A tyrosine in a loop of the acetolactate synthase II small subunit from Gammaproteobacteria marks the site addressed here, with positively charged arginines and a lysine nearby. The binder is an antibody Fv. All structures and outcomes come from computer prediction, and none is measured.

Target: MRYQFEMTLRRAEGALVRVLGTTERRGFRPLTFEGAAGEDDDRWSLRMTVEGDRAASALQGQLAKLYDCLSVEVQPCR

Starting design: VH: QVQLVQSGAEVKKPGASVKVSCKASGYTFTLPGIHWVRQAPGQGLEWMGYIYIGAGDTKYNEKFKGKATMTSDTSASTAYMELSSLRSDDTAVYYCARDDSLDPKQLEYWGQGTTVTVSS VL: DIVMTQSPSTLSASVGDRVTITCKASQSIDDALAWYQQKPGKAPKLLISDASTLQSGVPSRFSGSGSGTEFTLTISSLQPDDFATYFCQQTKTTPLTFGQGTKLEIK

Here is the predicted structure of the unmutated complex.
Amino acid sequence: MRYQFEMTLRRAEGALVRVLGTTERRGFRPLTFEGAAGEDDDRWSLRMTVEGDRAASALQGQLAKLYDCLSVEVQPCR
Amino acid sequence: QVQLVQSGAEVKKPGASVKVSCKASGYTFTLPGIHWVRQAPGQGLEWMGYIYIGAGDTKYNEKFKGKATMTSDTSASTAYMELSSLRSDDTAVYYCARDDSLDPKQLEYWGQGTTVTVSS
Amino acid sequence: DIVMTQSPSTLSASVGDRVTITCKASQSIDDALAWYQQKPGKAPKLLISDASTLQSGVPSRFSGSGSGTEFTLTISSLQPDDFATYFCQQTKTTPLTFGQGTKLEIK
């Protein structure tokens, strides 16, 4: 199954790497990863597509626990 | 190998304060949260709060706000917890524990505990 | 605060028994649950993360299951080393909260 995650993160050193590391550690494969830092705020906006056999809520819950994570939403892909 | 080594046992009188240290050692790239957990004699575990050393972010269990102050010294890889205005019901073992930045809030590494005894 | 309630508080069992300890959360915590083992005079030891993920070095006779509000820790064949107190902890929301503990005693 493929899922699209949309996240807002604090702009902290290593925040993006921790998102990818958590994703892989939980058995999901990142397929796409796009992000942008706003010029006038201290946040990353991130969109990530993943593939995995486990329920997306398992990954969503783990990403939400990251110290850097301000919000996380998930939707299935086609 | 990650280790957390805490300062030695303390005996205090009511009204005093105590500062417990927790020295981290081991080879790791990440600086995850350091949590403090207390265990009164014969009782269960109670989460007091954490410090996320990288950002200096602290979160306290509301029950311990004003009682506990959590700080750190990154150059010494040491976290501290100070307890103020000690009462006899502050008698407990105080643990520091560390998570992993990829597994936050799951306490994989624990210090040996510091016994604080408050008696008149 | 999310209240974690363990049952039973004390469990007597014999070596070789299958034992099950339950933990109930006052609201959904998804799979954000850890299990710890504590022996007298020692710090707790993490056994299981995320309801069912066995930590490195933990014997395979330990297993965890559940999601939402009800969770179980199972020891499939109790060994002498397993007599201890067991705690669950929700990891979803601060303040992090522990169950009151289950003391597993030799029958």
């Amino acid at each position: 199954m493929r899922y699209q995650f949309e996240m807002t993160l604090r702009r902290a050193e290593g925040a993006l790497v921790r998102v990818l590391g958590t994703t892989e550690r939980r058995g999901f494969r990142p397929l796409t990863f796009e992000g942008a830092a706003g010029e006038d705020d201290d946040r990353w906006s991130l969109r990530m597509t993943v593939e995995g056999d486990r329920a997306a809520s398992a990954l969503q819950g783990q990403l939400a626990k990251l110290y850097d994570c301000l919000s996380v939403e998930v939707q299935p892909c086609r | 190998q990650v280790q957390l080594v805490q300062s030695g046992a303390e005996v205090k009188k009511p009204g005093a304060s105590v500062k417990v240290s927790c020295k981290a050692s081991g080879y790791t790239f990440t600086l995850p949260g350091i949590h403090w957990v207390r265990q009164a004699p014969g009782q269960g575990l109670e989460w007091m709060g954490y410090i996320y050393i990288g950002a200096g972010d602290t979160k306290y269990n509301e029950k311990f706000k004003g009682k506990a102050t959590m700080t750190s010294d990154t150059s010494a890889s040491t976290a501290y917890m100070e307890l103020s205005s000690l009462r006899s019901d502050d008698t407990a073992v105080y643990y520091c524990a560390r998570d992993d930045s990829l597994d936050p809030k799951q306490l994989e590494y624990w210090g040996q505990g510091t016994t604080v005894t408050v008696s008149s | 605060d999310i209240v974690m309630t363990q049952s039973p508080s004390t469990l007597s069992a014999s070596v070789g028994d299958r034992v099950t300890i339950t933990c109930k959360a006052s609201q959904s915590i998804d799979d954000a649950l850890a299990w710890y083992q504590q022996k007298p005079g020692k710090a707790p030891k993490l056994l299981i993360s995320d309801a069912s993920t066995l930590q490195s070095g933990v014997p395979s006779r330990f297993s965890g299951s559940g999601s939402g509000t009800e969770f179980t820790l199972t020891i499939s064949s109790l060994q002498p080393d397993d007599f201890a107190t067991y705690f669950c902890q929700q990891t979803k929301t601060t303040p992090l909260t522990f169950g009151q503990g289950t003391k597993l005693e030799i029958k």

Numbering runs sequentially along each chain, not by an antibody scheme. At the start, heavy-chain His35, Tyr50, Tyr52, Asp99 and Pro104 surround that tyrosine, target Tyr67. Each step is built on and compared with the reference, the best design so far.

Q: What does heavy-chain Leu102Gly do in CDR-H3?

A: The variant is predicted to bind far worse. Leucine lies against Arg18, Gly21 and Arg25 on a target helix, whereas glycine yields no reliable pose. The leucine probably fills the hollow above Gly21, which has no side chain.

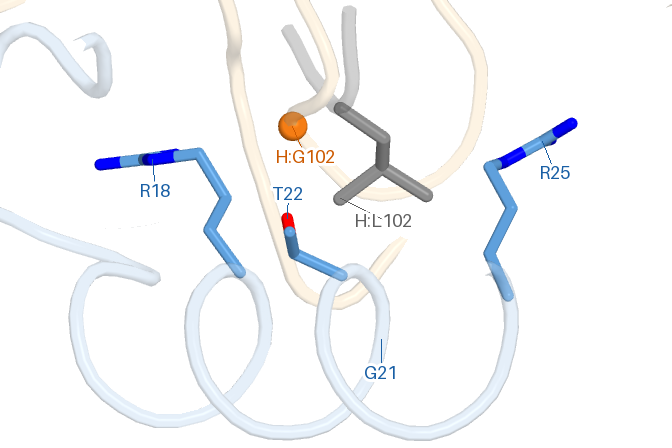
Heavy-chain Leu102Gly with target Arg18, Gly21, Thr22 and Arg25, showing the old side chain in gray, the new in orange and target residues in blue. The close-ups each come from a single predicted structure, whose polar contacts are dashed; some don't hold up in repeat predictions, and the text doesn't count them.

Q: How does light-chain Ala32Tyr fare in CDR-L1?

A: It is predicted to be neutral. Alanine grazes target Lys65, while tyrosine rests against Gly61 and Lys65. Perhaps offsetting this gain, salt bridges disappear from heavy-chain Asp103 to target Arg25 and from light-chain Asp50 to target Lys65. Alanine stays.

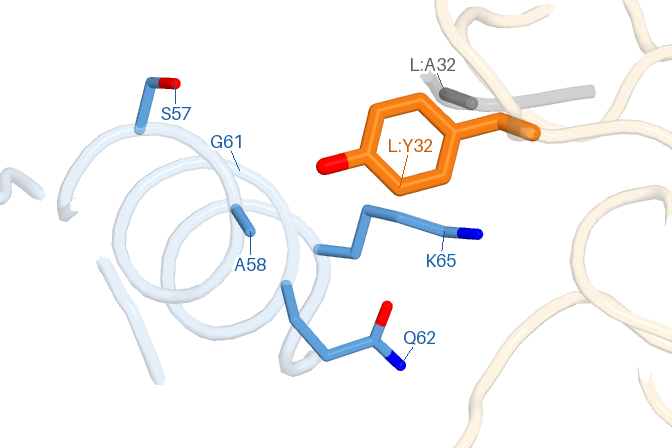
Light-chain Ala32Tyr with target Gly61, Gln62 and Lys65.

Q: What if heavy-chain Tyr52Lys and Asp57Gln in CDR-H2 join Asp99Phe in CDR-H3?

A: The calculation strongly disfavors the set. In the reference, Tyr52 and Asp99 contact target Tyr67, Asp99 also hydrogen-bonds to it, and Asp57 pairs with target Arg10. The variant cannot be placed with confidence, and this step cannot single out a cause.

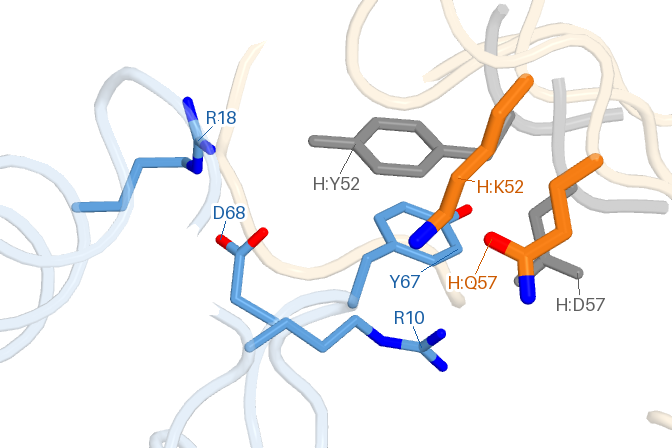
Heavy-chain Tyr52Lys and Asp57Gln, overlaid on the reference pose, with target Arg10, Arg18, Tyr67 and Asp68.

Q: And heavy-chain Asp57Gln alone?

A: This is predicted to be tolerated, without gain, so aspartate stays. Glutamine only brushes target Arg10 and Tyr67. The Arg10 salt bridge goes, as does that between light-chain Asp50 and target Lys65. Both seem dispensable, so the previous loss probably involves the other substitutions.

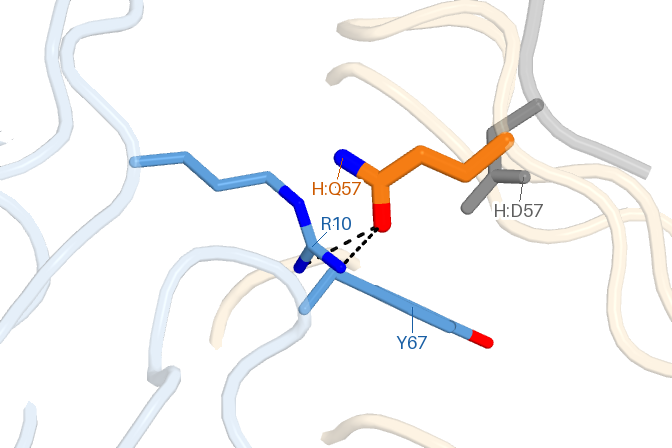
Heavy-chain Asp57Gln with target Arg10 and Tyr67.

Q: What follows from reversing a CDR-H3 charge with heavy-chain Lys105Glu?

A: A weaker binder is expected. Lysine hydrogen-bonds to the backbone of target Lys65, and with glutamate the pose becomes uncertain. Glutamate cannot donate a hydrogen bond to a backbone carbonyl, which may explain the decline.

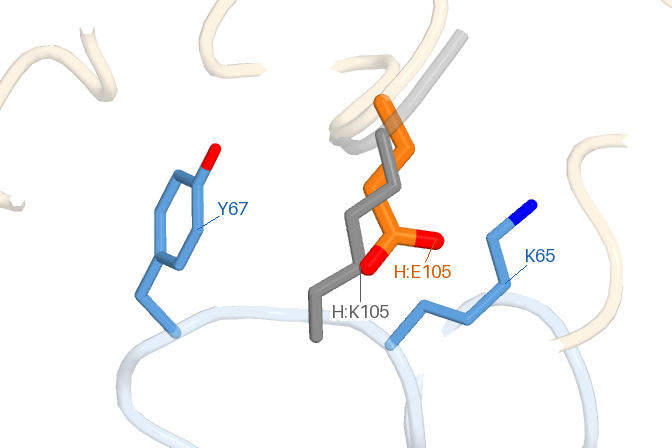
Heavy-chain Lys105Glu with target Lys65 and Tyr67.

Q: How does heavy-chain Asp99Met compare?

A: It is predicted to be highly damaging. Aspartate touches and hydrogen-bonds to target Tyr67, while methionine gives no dependable complex. A longer, nonpolar side chain plausibly deprives the tyrosine of a polar partner.

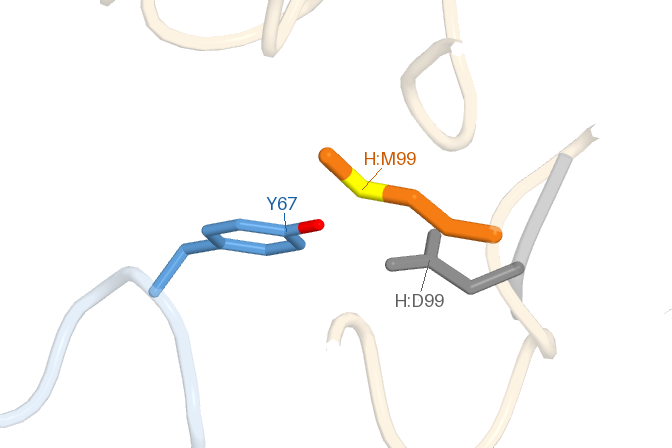
Heavy-chain Asp99Met, overlaid on the reference pose, with target Tyr67.

Q: What about heavy-chain Ser101Phe in CDR-H3?

A: This variant is predicted to bind better and becomes the reference. Serine scarcely reaches target Arg18 and Leu66. Phenylalanine covers Gly14, Val17 and Arg18, probably burying nonpolar surface, and its backbone hydrogen-bonds to Arg18. Heavy-chain Leu31 gains contacts with target Glu13 and Arg18, and heavy-chain Ala55 with target Arg10. Target Lys65 loses its packing with heavy-chain Pro104 and its salt bridge with light-chain Asp50.

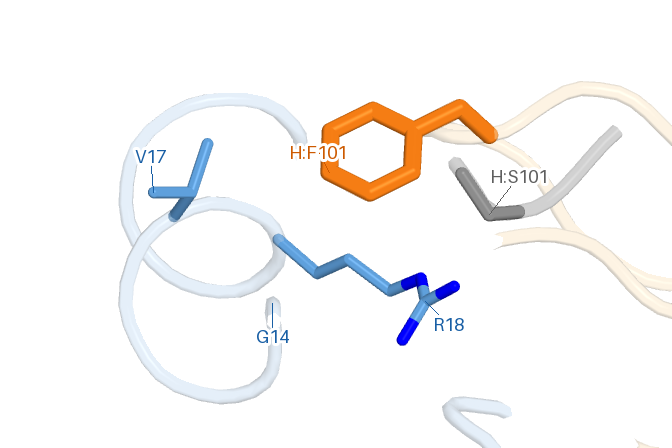
Heavy-chain Ser101Phe with target Gly14, Val17 and Arg18.

Q: What does heavy-chain Ala55Lys do in CDR-H2?

A: It is predicted to be severely deleterious. Alanine sits against target Arg10, and the lysine variant has no trustworthy pose. The contacts do not establish why.

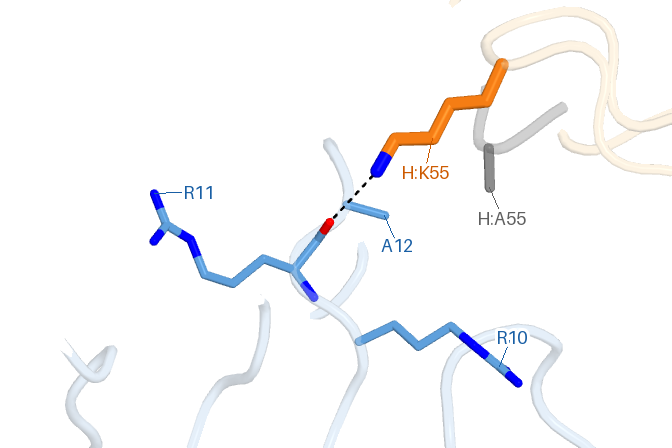
Heavy-chain Ala55Lys with target Arg10, Arg11 and Ala12.

Q: How does the design respond to light-chain Ala32Gly?

A: It is predicted to bind about as well, and the reference stands. Both residues merely skim target Lys65, so the methyl group appears to contribute little.

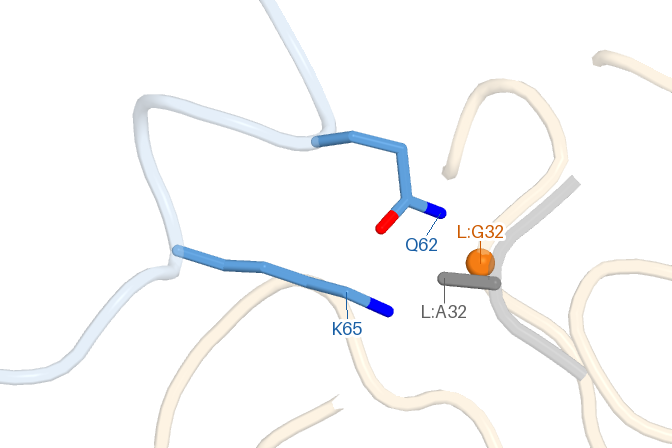
Light-chain Ala32Gly with target Gln62 and Lys65.

Q: What if heavy-chain Ala55Lys and Gln106Ile come together with light-chain Ala32Asn?

A: The result is expected to be a much stronger binder, and all three enter the reference. Lys55 extends alanine's contact with target Arg10 to Ala12 and hydrogen-bonds to the Arg11 backbone. In CDR-H3, Gln106 grazes target Lys65, whereas Ile106 has no lasting target contact. Asn32 replaces a faint touch with hydrogen bonds to target Gln62 and Lys65.

Target Lys65 also gains packing from heavy-chain Pro104 and Lys105 and a hydrogen bond from the light-chain Thr91 backbone. Heavy-chain Phe101 loses its contact with target Gly14 and its hydrogen bond to Arg18, and heavy-chain Asp103 stops packing against target Arg25. No substitution can take sole credit, and the effect of Lys55 evidently depends on its company.

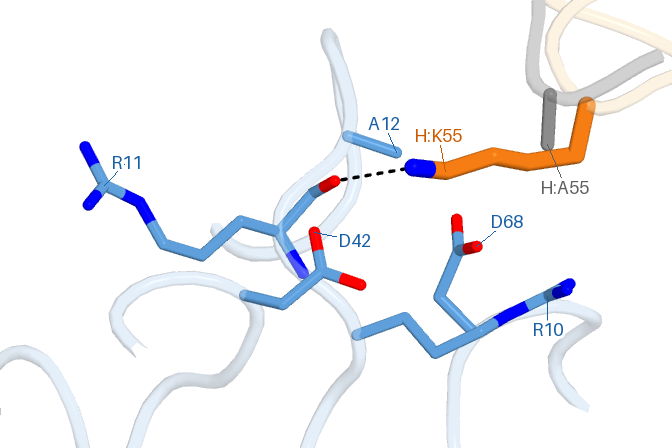
Heavy-chain Ala55Lys with target Arg10, Arg11, Ala12, Asp42 and Asp68.

Q: What comes of light-chain Lys92Asp in CDR-L3?

A: The substitution is predicted to be neutral and is not kept. Either side chain hardly meets target Lys65, probably too loosely for charge to matter.

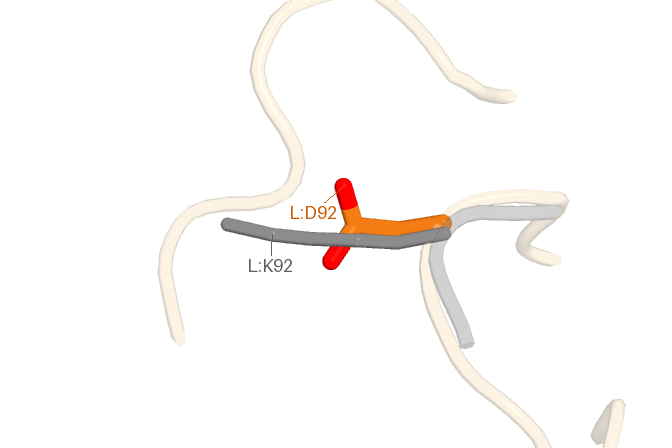
Light-chain Lys92Asp, with no target residue close enough to draw.

Q: And heavy-chain Pro32Tyr in CDR-H1?

A: The calculation favors it, and it joins the reference. Proline lightly touches target Tyr67, while tyrosine makes no persistent target contact, so the contacts leave the gain unexplained.

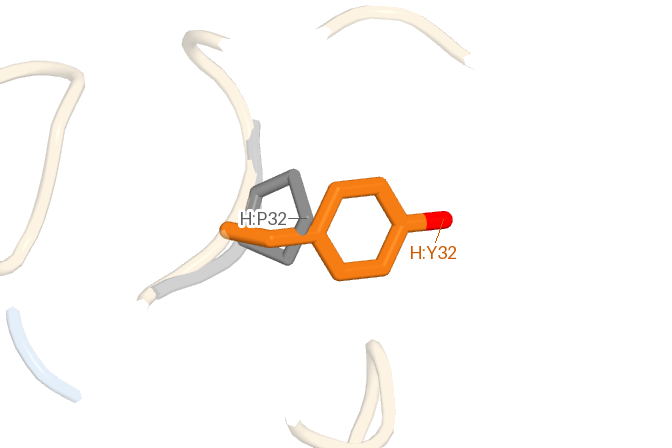
Heavy-chain Pro32Tyr, with no target residue close enough to draw.

Q: How does heavy-chain Asp103Trp fare in CDR-H3?

A: Much worse binding is predicted. Asp103, initially paired with target Arg25 and Arg26, contacts and forms a salt bridge with Lys65 in the current reference. Tryptophan leans on Arg25 instead. Heavy-chain Pro104 and Lys105 stop packing against target Lys65, although the loop gains contacts with target Gly14, Leu66 and the Lys65 backbone. A small acid seems to suit this basic patch better than a bulky ring.

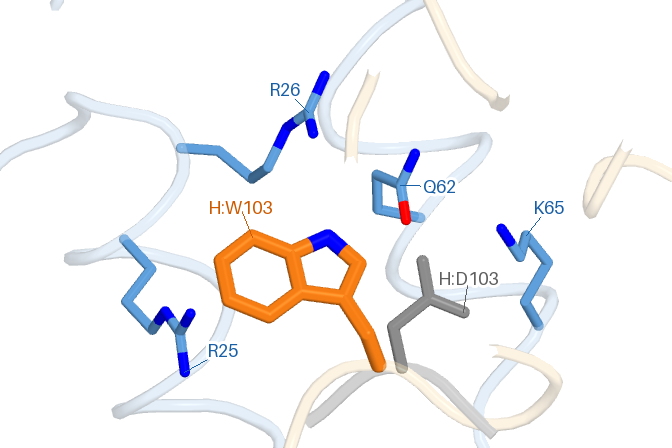
Heavy-chain Asp103Trp with target Arg25, Arg26, Gln62 and Lys65.

Q: What does heavy-chain His35Ile do in CDR-H1?

A: It is predicted to be deleterious. Histidine hydrogen-bonds to target Tyr67, which isoleucine only just reaches. The nonpolar side chain cannot replace that bond, the likely source of the cost.

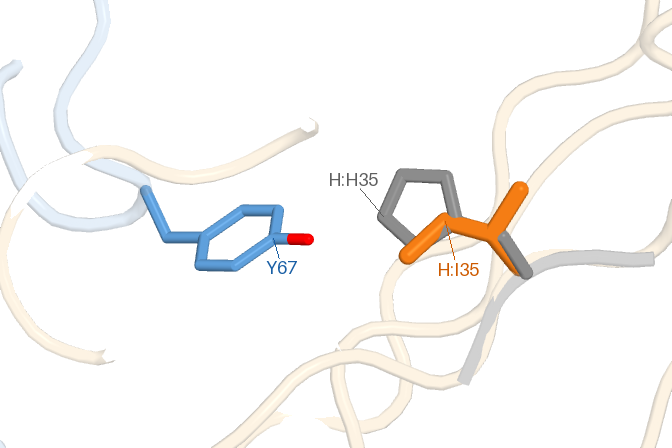
Heavy-chain His35Ile with target Tyr67.

Q: What if heavy-chain Asp99Trp and Asp100Thr accompany light-chain Asn32Phe?

A: This is expected to be a far weaker binder. Trp99 still touches target Tyr67 but lacks the hydrogen bond, and Thr100 gives up the salt bridge to target Arg25. Phe32 lies against target Gly61, Gln62 and Lys65 without asparagine's hydrogen bonds. Heavy-chain Leu31, His35 and Tyr52 also lose hydrogen bonds, though heavy-chain Asp57 and Asp103 gain others. Lost polar pairing is a plausible cause, but the substitutions cannot be separated.

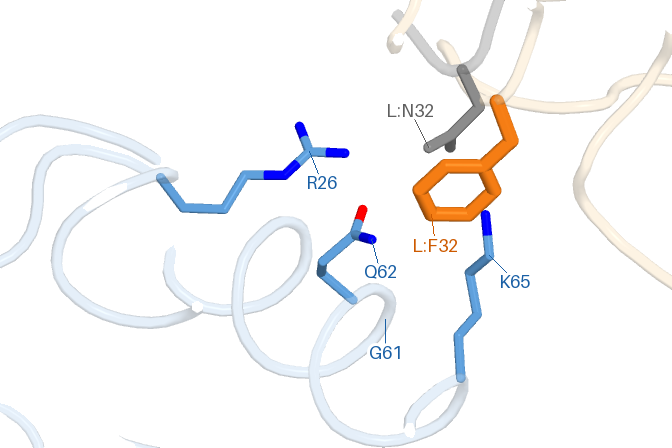
Light-chain Asn32Phe with target Arg26, Gly61, Gln62 and Lys65.

Q: How do heavy-chain Asp99Asn and Asp103Asn fare with light-chain Asp31Glu in CDR-L1?

A: Together they are strongly disfavored by the calculation. The aspartates engage target Tyr67, Lys65 and Arg26, respectively, and the variant has no well-defined pose. The amides remove charge and glutamate adds length, and either kind of change could be responsible.

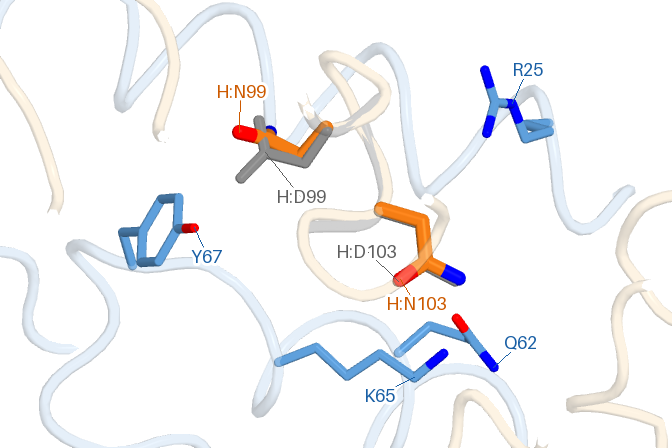
Heavy-chain Asp103Asn and Asp99Asn, overlaid on the reference pose, with target Arg25, Gln62, Lys65 and Tyr67.

The best design carries heavy-chain Pro32Tyr, Ala55Lys, Ser101Phe and Gln106Ile with light-chain Ala32Asn. It is predicted to bind far better than the start, with a confidently modelled interface.

Final design: VH: QVQLVQSGAEVKKPGASVKVSCKASGYTFTLYGIHWVRQAPGQGLEWMGYIYIGKGDTKYNEKFKGKATMTSDTSASTAYMELSSLRSDDTAVYYCARDDFLDPKILEYWGQGTTVTVSS VL: DIVMTQSPSTLSASVGDRVTITCKASQSIDDNLAWYQQKPGKAPKLLISDASTLQSGVPSRFSGSGSGTEFTLTISSLQPDDFATYFCQQTKTTPLTFGQGTKLEIK

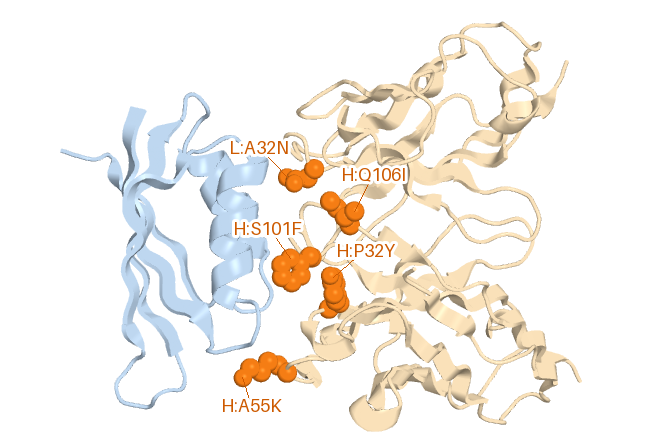
The whole final complex, with the target pale blue, the binder pale orange and side chains that differ from the start as orange spheres.

The predictions favor enclosing target Tyr67 with the rings of heavy-chain Tyr50, Tyr52 and Pro104 and the hydrogen-bonding partners His35 and Asp99. Along the target helix from Val17 to Arg25, they favor large nonpolar side chains, heavy-chain Phe101 and Leu102. Target Arg25, Lys65 and Arg26 are met by acids: heavy-chain Asp100 and Asp103, and light-chain Asp31 and Asp50. Heavy-chain Lys55 and Ile106 and light-chain Asn32 are supported only as a set, and heavy-chain Tyr32 is favored without a clear contact.

The changes to avoid, by these predictions, lie mainly in the heavy chain: stripping the side chain from Leu102, reversing the charge of Lys105, adding Lys55 alone, and putting hydrophobic residues in place of His35, Asp99 or Asp103.